Fitting an antibody to a charged helical surface

A helical surface that mixes acidic, basic and hydrophobic side chains poses a double problem: a binder must cover the oily patches while compensating every charge it cuts off from water. Here that surface belongs to a DUF1311 domain-containing protein from Rhodobacterales.

Target sequence: MTQSAMNACAHEAWVKADEDLNDTYAWAMDRANSMSEETAEALRTAQRAWIPYRDAACEAEGILFEGGSIQPLIVYTCLEHLTRQRTEEMRAVYEMN

The binder is an antibody Fv with a heavy chain (HC) and a light chain (LC).

Starting design: VH: QVQLQQSGAELVKPGASVKISCKASGVNFADLYINWVKQRPGKGLEWIGQIDPDTGETNYNGKFKGKATLTADKSSSTAYMQLSSLSSEDSAVYFCARNSAMSVTGRFAYWGQGTSVTVSS VL: DIQMTQTTSSLSASLGDRVTISCRASQDIYRALNWYQQKPDGTVKLLIYYTSFLHSGVPSRFSGSGSGTDYSLTISNLEQEDIATYFCQQFRSTPWTFGGGTKLEIK

Here is the predicted structure of the unmutated complex.
Amino acid sequence: MTQSAMNACAHEAWVKADEDLNDTYAWAMDRANSMSEETAEALRTAQRAWIPYRDAACEAEGILFEGGSIQPLIVYTCLEHLTRQRTEEMRAVYEMN
Amino acid sequence: QVQLQQSGAELVKPGASVKISCKASGVNFADLYINWVKQRPGKGLEWIGQIDPDTGETNYNGKFKGKATLTADKSSSTAYMQLSSLSSEDSAVYFCARNSAMSVTGRFAYWGQGTSVTVSS
Amino acid sequence: DIQMTQTTSSLSASLGDRVTISCRASQDIYRALNWYQQKPDGTVKLLIYYTSFLHSGVPSRFSGSGSGTDYSLTISNLEQEDIATYFCQQFRSTPWTFGGGTKLEIK
């Protein structure tokens, strides 16, 4: 498997993780809205703050490999990991009920 | 149940301005980007730009900078597009469409019904 | 800007047919490709996003495939309600751009 093929596979894995997170966010937001407007706003604020954190953290990790053909693989793997972790965190918080 | 309801058809004179509205219901407006798309007969579809209603931030297609101005009002869940200095080339159907502000895979999941703008010569 | 080309502007087929509509990008779009259906009344709906993901509520007879610059939409078992114009659209980089459309008619 070439580096280009590994990079493409990692990108697709992140896309799939992102779809799972978005499904989880929609579910969590429905529950949050049923509780209060304040709960829904707090979730939105948290998620909007998390997105630039995800991007910056994975960019910082990728810079360790700047100029190498492996750099996109490092970035996409980081993005997938943080995205799957966020999904689990969000499920745990909003499953209470 | 997600709906984007656009304002009605407009008949306007060259040189004038027009403001089209797009009201979102059945969805959290602040979780969306609102996009605008132009369709002229025989010219296909052209993306005009988008607005993030939570922040007011906009991103325009360079072809429409200076022509289109996008705004949004969170309290009414309504996005607006103003077209200025109208000419016959601006006669078209204009759609609003939305995508998630949270998703890395962009797609226009829901579209308004379209607003016809006719510029009389 | 990324240009999207649908070389077939119109297509005729019979009910029950399997139809394939092609779309080409001027550069690699890394599968960031969506398909939309516009009915004769002007209504536009999302069918497929990110090359092959079926949007909620879209019949399973619709499918998408491709990579790099070459993409396709396939309709199996064509039905009367599938009379429409089909547009591809790239979501790789702004400005977002659309193909010219392929009008599908039933013989």
């Amino acid at each position: 498997m070439t580096q280009s093929a590994m990079n493409a596979c990692a990108h697709e894995a992140w896309v799939k993780a992102d779809e799972d997170l978005n499904d989880t966010y929609a579910w969590a937001m429905d529950r949050a809205n049923s509780m209060s407007e304040e709960t829904a706003e707090a979730l939105r604020t948290a998620q909007r703050a998390w997105i630039p954190y995800r991007d910056a953290a994975c960019e910082a990790e990728g810079i360790l490999f700047e100029g190498g053909s492996i750099q996109p693989l490092i970035v996409y793997t980081c993005l997938e990991h943080l995205t799957r972790q966020r999904t689990e965190e969000m499920r745990a918080v909003y499953e209470m009920n | 149940q997600v709906q984007l309801q656009q304002s009605g058809a407009e008949l306007v004179k060259p040189g004038a301005s027009v403001k089209i509205s797009c009201k979102a219901s059945g969805v959290n407006f602040a979780d969306l980007y609102i996009n605008w798309v132009k369709q002229r007969p025989g010219k296909g579809l052209e993306w005009i730009g988008q607005i993030d209603p939570d922040t007011g931030e906009t991103n325009y297609n360079g072809k429409f900078k200076g022509k289109a101005t996008l705004t949004a009002d969170k309290s009414s869940s309504t996005a607006y597009m103003q077209l200025s200095s109208l000419s016959s080339e601006d006669s078209a159907v204009y759609f609003c469409a939305r995508n998630s502000a949270m998703s890395v895979t962009g797609r226009f999941a829901y579209w308004g019904q379209g607003t016809s703008v006719t510029v009389s010569s | 800007d990324i240009q999207m080309t649908q070389t077939t502007s119109s297509l005729s087929a019979s009910l029950g047919d399997r139809v394939t509509i092609s779309c080409r990008a001027s550069q690699d779009i890394y599968r960031a490709l969506n398909w939309y259906q516009q009915k004769p009344d002007g209504t536009v709906k999302l069918l497929i996003y990110y090359t092959s993901f079926l949007h909620s509520g879209v019949p399973s007879r619709f499918s998408g495939s491709g990579s790099g610059t070459d993409y396709s939409l396939t309709i199996s078992n064509l039905e009367q309600e599938d009379i429409a114009t089909y547009f591809c659209q790239q979501f790789r980089s702004t400005p977002w751009t659309f193909g010219g459309g392929t009008k599908l008619e039933i013989k």

Numbering runs sequentially along each chain, not by an antibody scheme, and residues without an HC or LC label are the target's. All structures and binding outcomes are computed rather than measured, so they may be mistaken. Each round is compared with the working design, the best so far.

What follows from HC A30Q + HC V104D, when the CDR-H1 alanine rests on R44 and the CDR-H3 valine on W14 and D18? The variant ranks worse. Glutamine keeps alanine's contacts, but aspartate loses W14 and a backbone hydrogen bond to D18, perhaps because the two acids repel.

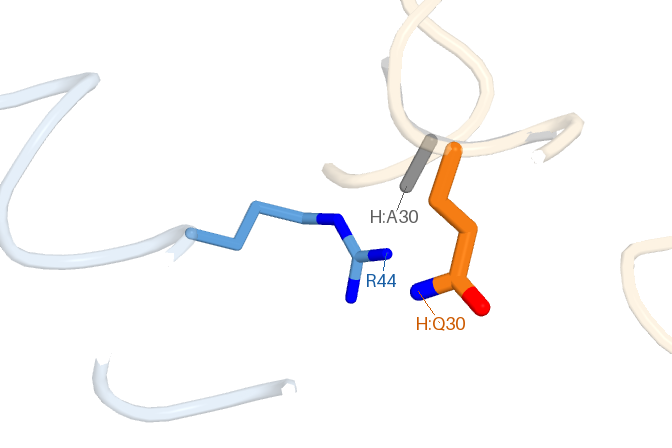
HC A30Q beside R44, with the old side chain gray, the new one orange and target residues blue. These views use one predicted model apiece and draw its polar contacts as dashes; some don't hold up in repeat predictions, and the text doesn't count them.

HC D31 in CDR-H1 hydrogen-bonds to Y25 and forms a salt bridge with R44, while LC Y30 in CDR-L1 grazes H11. How does HC D31W + LC Y30S fare? It ranks far worse, with no reliable binding pose. Tryptophan cannot replace the negative charge, though either swap could be responsible.

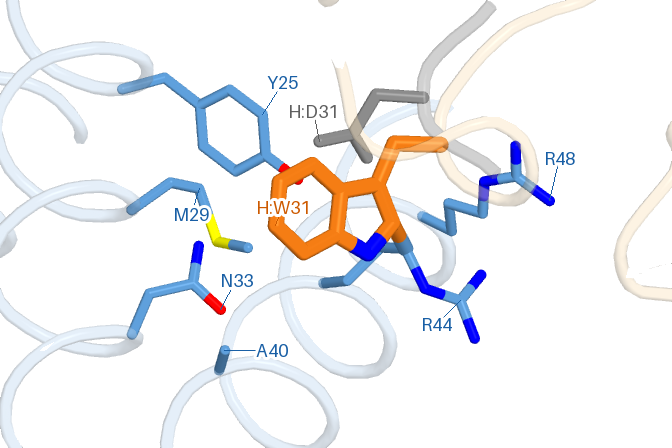
HC D31W among Y25, M29, N33 and R44.

What about HC T105S + LC F53N, where the CDR-H3 threonine touches V15 and the CDR-L2 phenylalanine lies against K16 and E19? This pair ranks worse. Serine holds no lasting contact and asparagine only skims E12 and V15, suggesting a loss of nonpolar packing.

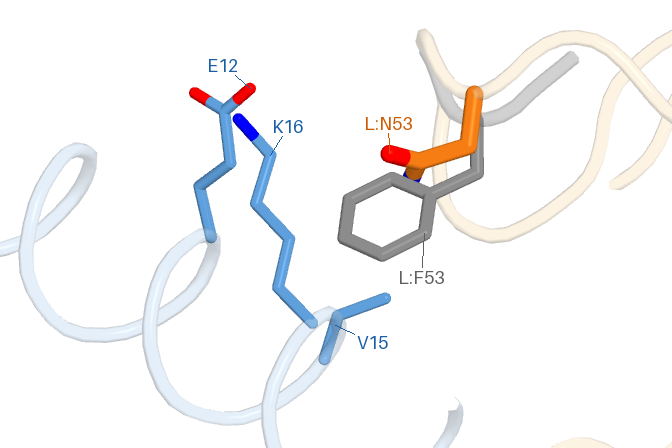
LC F53N near E12, V15 and K16, with the old binder overlaid on the new pose.

HC S103 in CDR-H3 only brushes D18, E19 and N22, as LC Y30 does H11. Does HC S103N + LC Y30N matter? Yes, it ranks far worse, and the binder's placement becomes uncertain. Such faint original contacts do not explain the drop.

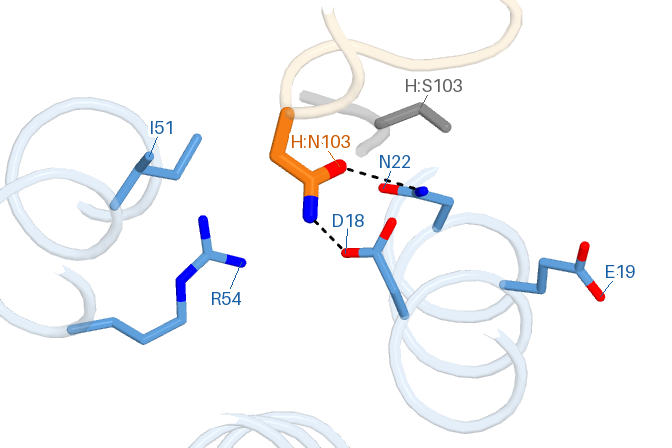
HC S103N beside D18, E19 and N22.

In CDR-H2, HC D52 and HC D54 both form salt bridges with R48. What does HC D52W + HC D54L do? The result ranks far worse and has no dependable pose. Removing both acids plausibly leaves R48 without a countercharge, and tryptophan may also crowd it.

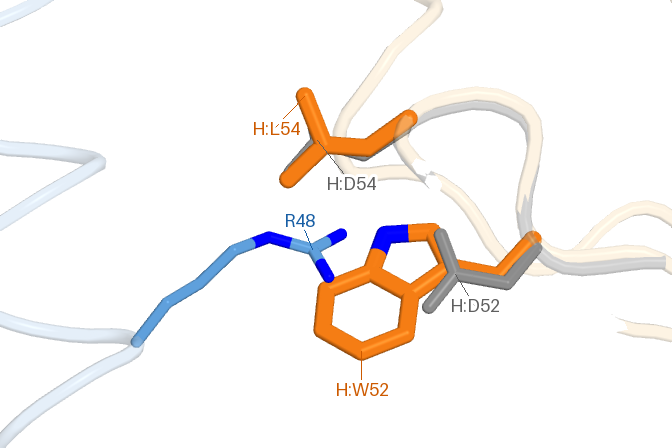
HC D52W + HC D54L around R48, overlaid on the earlier pose.

How does HC V104T + LC Y30R compare, replacing the valine on W14 and D18 and the tyrosine near H11? It ranks far worse, and no convincing complex emerges. Threonine has valine's shape but adds polarity, which may be unwelcome, although its effect cannot be separated from the arginine's.

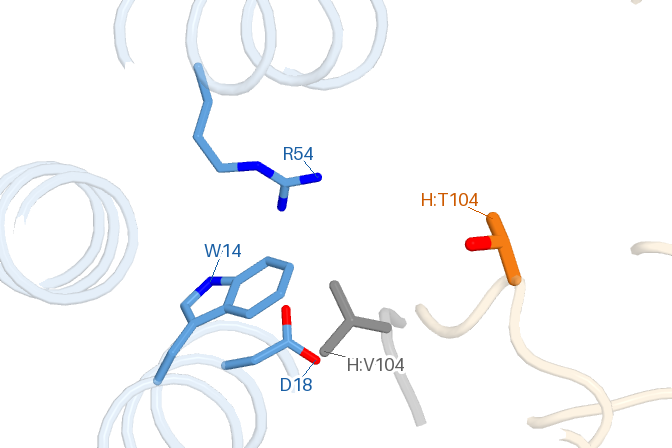
HC V104T near W14, D18 and R54, overlaid on the earlier pose.

HC D54 pairs with R48, and HC M102 in CDR-H3 nestles against Y25, R48 and I51. What comes of HC D54Y + HC M102F? The pair ranks better and enters the working design. Tyrosine hydrogen-bonds to E41 and T45 and lies against E41, R44 and R48, while phenylalanine adds Q47 to methionine's contacts. The rings probably cover more surface, with HC D52 still available to balance R48.

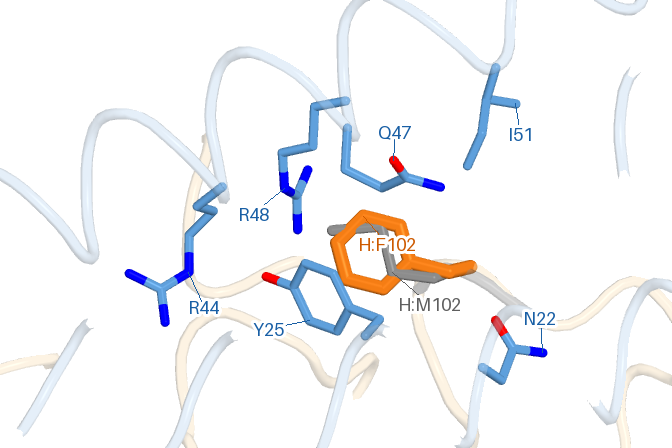
HC M102F among Y25, Q47, R48 and I51.

Within CDR-H3, HC A101 lightly touches R48 and I51, and HC S103 skims D18, E19 and N22. Where does HC A101E + HC S103Y land? It ranks far worse, with no trustworthy pose. Both replacements are larger, so the loop may lack room.

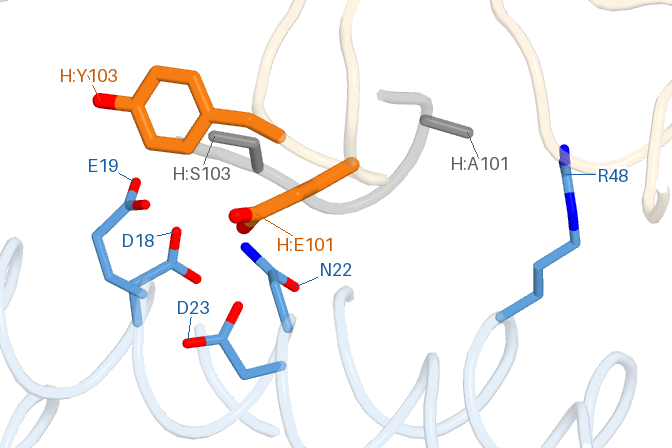
HC A101E + HC S103Y near D18, E19, N22 and R48, overlaid on the earlier pose.

What happens with HC A30Y + HC R107Y, given that the alanine touches R44 and the CDR-H3 arginine forms a salt bridge with E19? The design ranks far worse. The first tyrosine preserves alanine's contacts, but the second hardly reaches E19, making the lost charge pair a plausible cause.

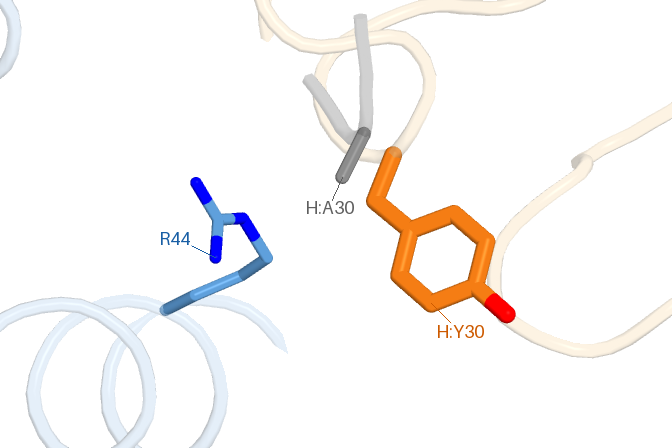
HC A30Y beside R44.

HC Y54 now hydrogen-bonds to E41 and T45, while HC T105 grazes V15 and E19. How does HC Y54W + HC T105M turn out? It ranks far worse and cannot be placed reliably. Tryptophan lacks tyrosine's hydroxyl, and either larger side chain might clash.

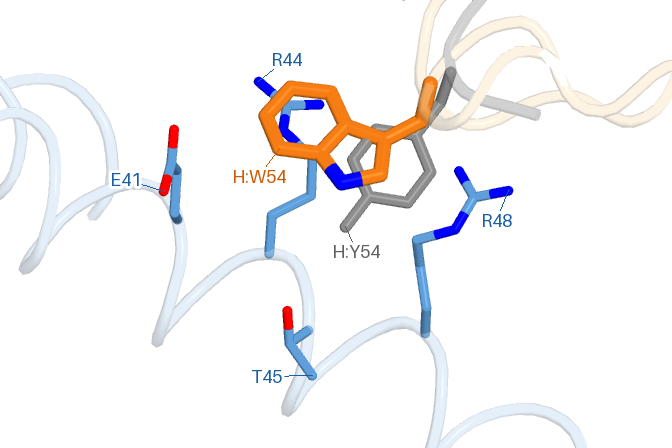
HC Y54W among E41, R44, T45 and R48.

LC Y50 in CDR-L2 hydrogen-bonds to H11 and covers V15, which HC T105 also skims. What is the effect of HC T105K + LC Y50L? The variant ranks far worse. Lysine finds no steady partner, and leucine touches E12 and V15 but loses H11. New contacts form elsewhere, yet HC Y54 loses its bond to T45, suggesting an unfavorable shift across the interface.

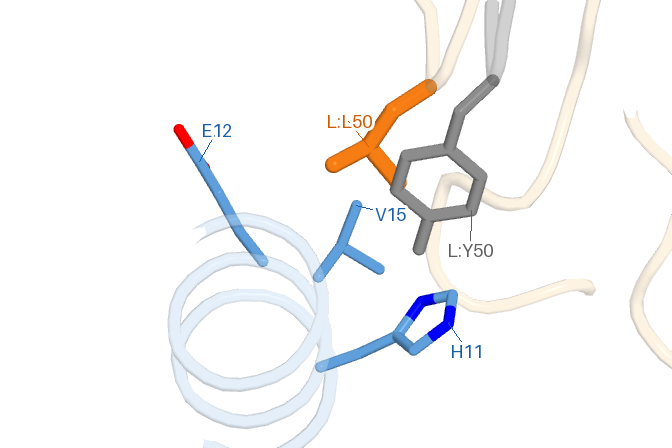
LC Y50L beside H11, E12 and V15.

HC F102 sits against Y25, Q47, R48 and I51, and LC F53 against V15 and K16. What does HC F102N + LC F53N bring? A design that ranks far worse. The asparagines hydrogen-bond to Q47 and K16 respectively, but much of the packing disappears and HC Y54 lets go of E41. The new polar bonds apparently cannot make up for the rings.

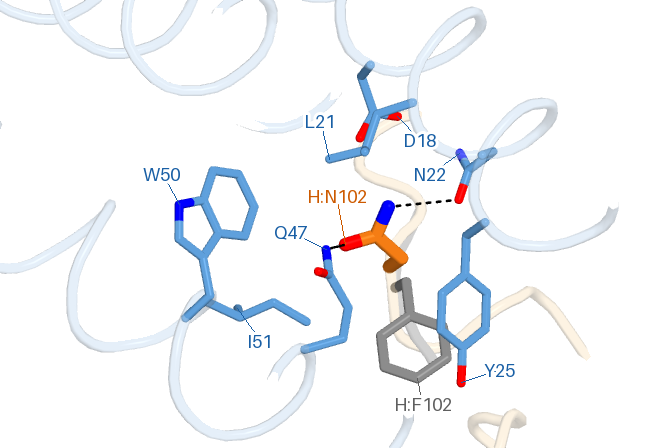
HC F102N near Y25, Q47 and I51.

HC N28 in CDR-H1 hydrogen-bonds to N33, and HC R107 pairs with E19. Does HC N28D + HC R107K change the standing? It ranks about the same, so neither swap is kept. Both interactions survive, and aspartate adds a salt bridge to R44, whose benefit may be offset by the cost of shedding water.

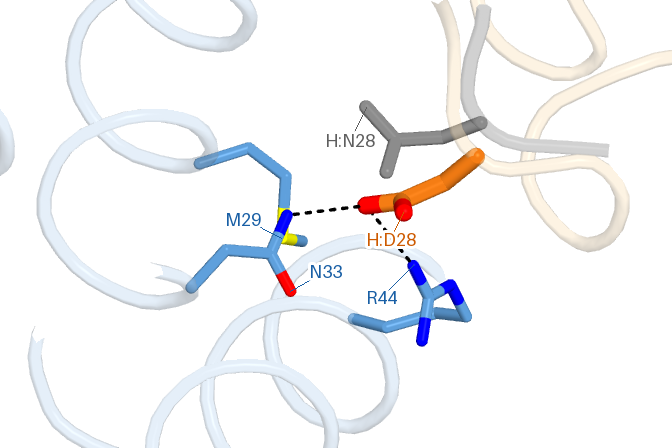
HC N28D near M29, N33 and R44.

What of HC D31E + HC V104K, which alters the acid on Y25 and R44 and the valine on W14 and D18? This combination ranks far worse, leaving the pose unresolved. Glutamate keeps the charge but may reach too far, and lysine may fit poorly beside W14.

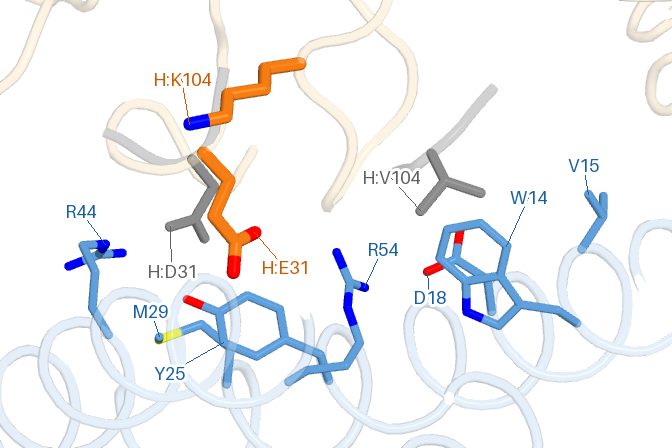
HC D31E + HC V104K near W14, D18, Y25 and R44, overlaid on the earlier pose.

With HC A30 still on R44 and HC R107 still paired with E19, how does HC A30L + HC R107K do? It ranks better and becomes the working design. Leucine keeps the R44 contact and a backbone hydrogen bond to R48, and lysine keeps the salt bridge. Leucine may cover R44 more fully, but the unchanged partners do not reveal which swap helps.

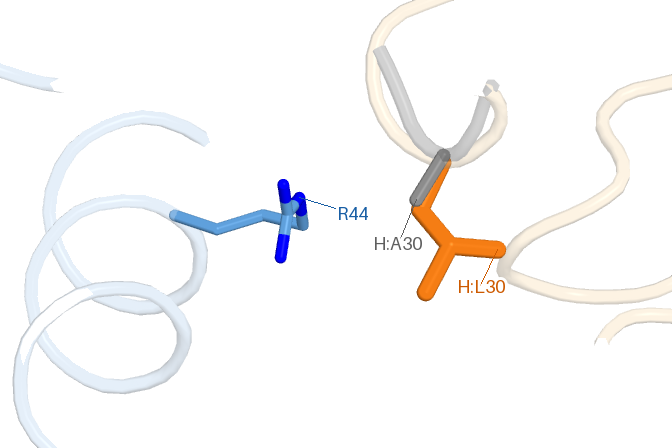
HC A30L beside R44.

HC V104 meets W14 and D18, while LC F53 now spans E12, V15 and K16. What results from HC V104A + LC F53N? The pair ranks worse. Alanine retains valine's partners, but asparagine makes no stable contact, and the framework residue LC Y49 loses its hydrogen bond to E19. A looser light-chain fit may contribute.

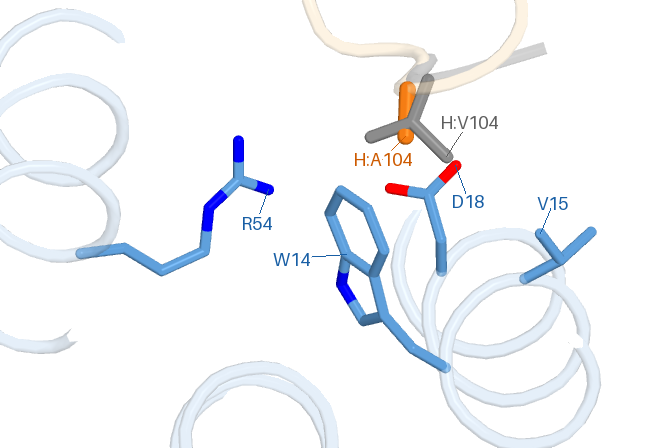
HC V104A beside W14, V15 and D18.

LC R31 in CDR-L1 has no steady partner, whereas LC F53 covers E12, V15 and K16. How does LC R31Y + LC F53N compare? It ranks worse. Tyrosine reaches A8 while asparagine merely brushes K16, so the added contact seems not to repay the lost packing.

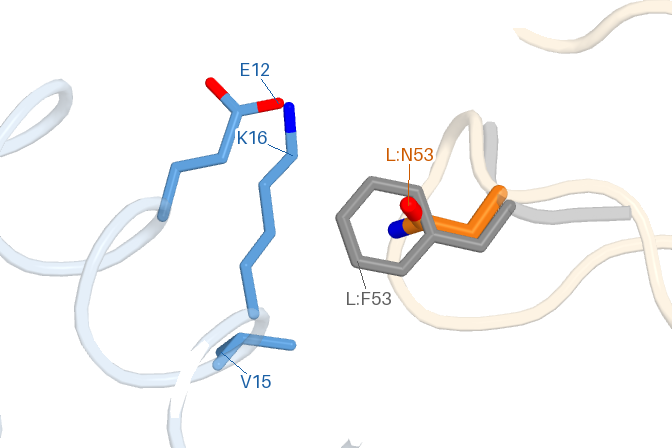
LC F53N near E12, V15 and K16.

What does HC P53G + HC V104A do, when the CDR-H2 proline has no lasting target contact and the valine lies on W14 and D18? The variant ranks worse. Glycine also stays clear of the target, and alanine keeps W14 and the backbone bond but loses packing against D18. Hydrogen bonds from HC N28 to N33 and HC Y54 to T45 vanish, possibly because glycine loosens its loop.

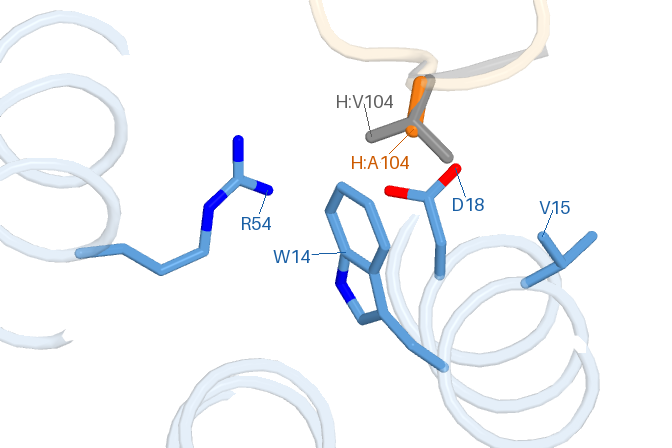
HC V104A near W14, D18 and R54.

The best design overall carries HC A30L + HC D54Y + HC M102F + HC R107K, and it ranks far better than the start in predicted binding.

Final design: VH: QVQLQQSGAELVKPGASVKISCKASGVNFLDLYINWVKQRPGKGLEWIGQIDPYTGETNYNGKFKGKATLTADKSSSTAYMQLSSLSSEDSAVYFCARNSAFSVTGKFAYWGQGTSVTVSS VL: DIQMTQTTSSLSASLGDRVTISCRASQDIYRALNWYQQKPDGTVKLLIYYTSFLHSGVPSRFSGSGSGTDYSLTISNLEQEDIATYFCQQFRSTPWTFGGGTKLEIK

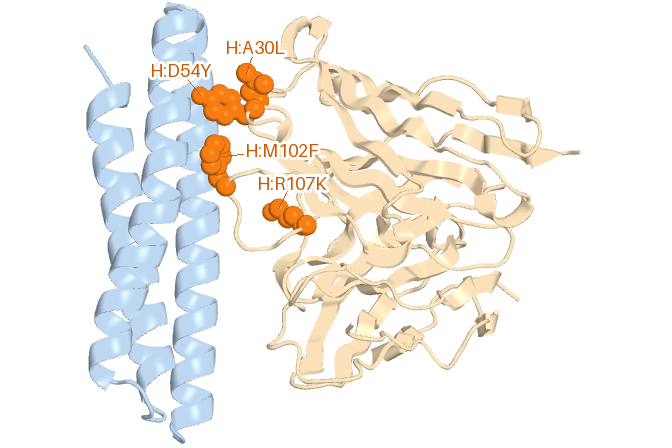
The whole final complex, with the target pale blue, the binder pale orange and side chains that differ from the start as orange spheres.

The predictions favor a binder that meets R44 and R48 with aspartates at HC 31 and HC 52 and surrounds them with packing: leucine at HC 30, a hydrogen-bonding tyrosine at HC 54, and phenylalanine at HC 102, which also reaches Y25 and Q47. Along the stretch from H11 to E19, they favor valine at HC 104, a positive charge at HC 107, tyrosines at LC 49 and LC 50, and phenylalanine at LC 53.

Because the swaps come in pairs, the cautions are inferences. The predictions discourage trading contacting rings for small polar groups, putting polar or charged side chains at HC 104, enlarging HC 101, HC 103 or HC 105, and replacing LC Y30, however slight its contact appears.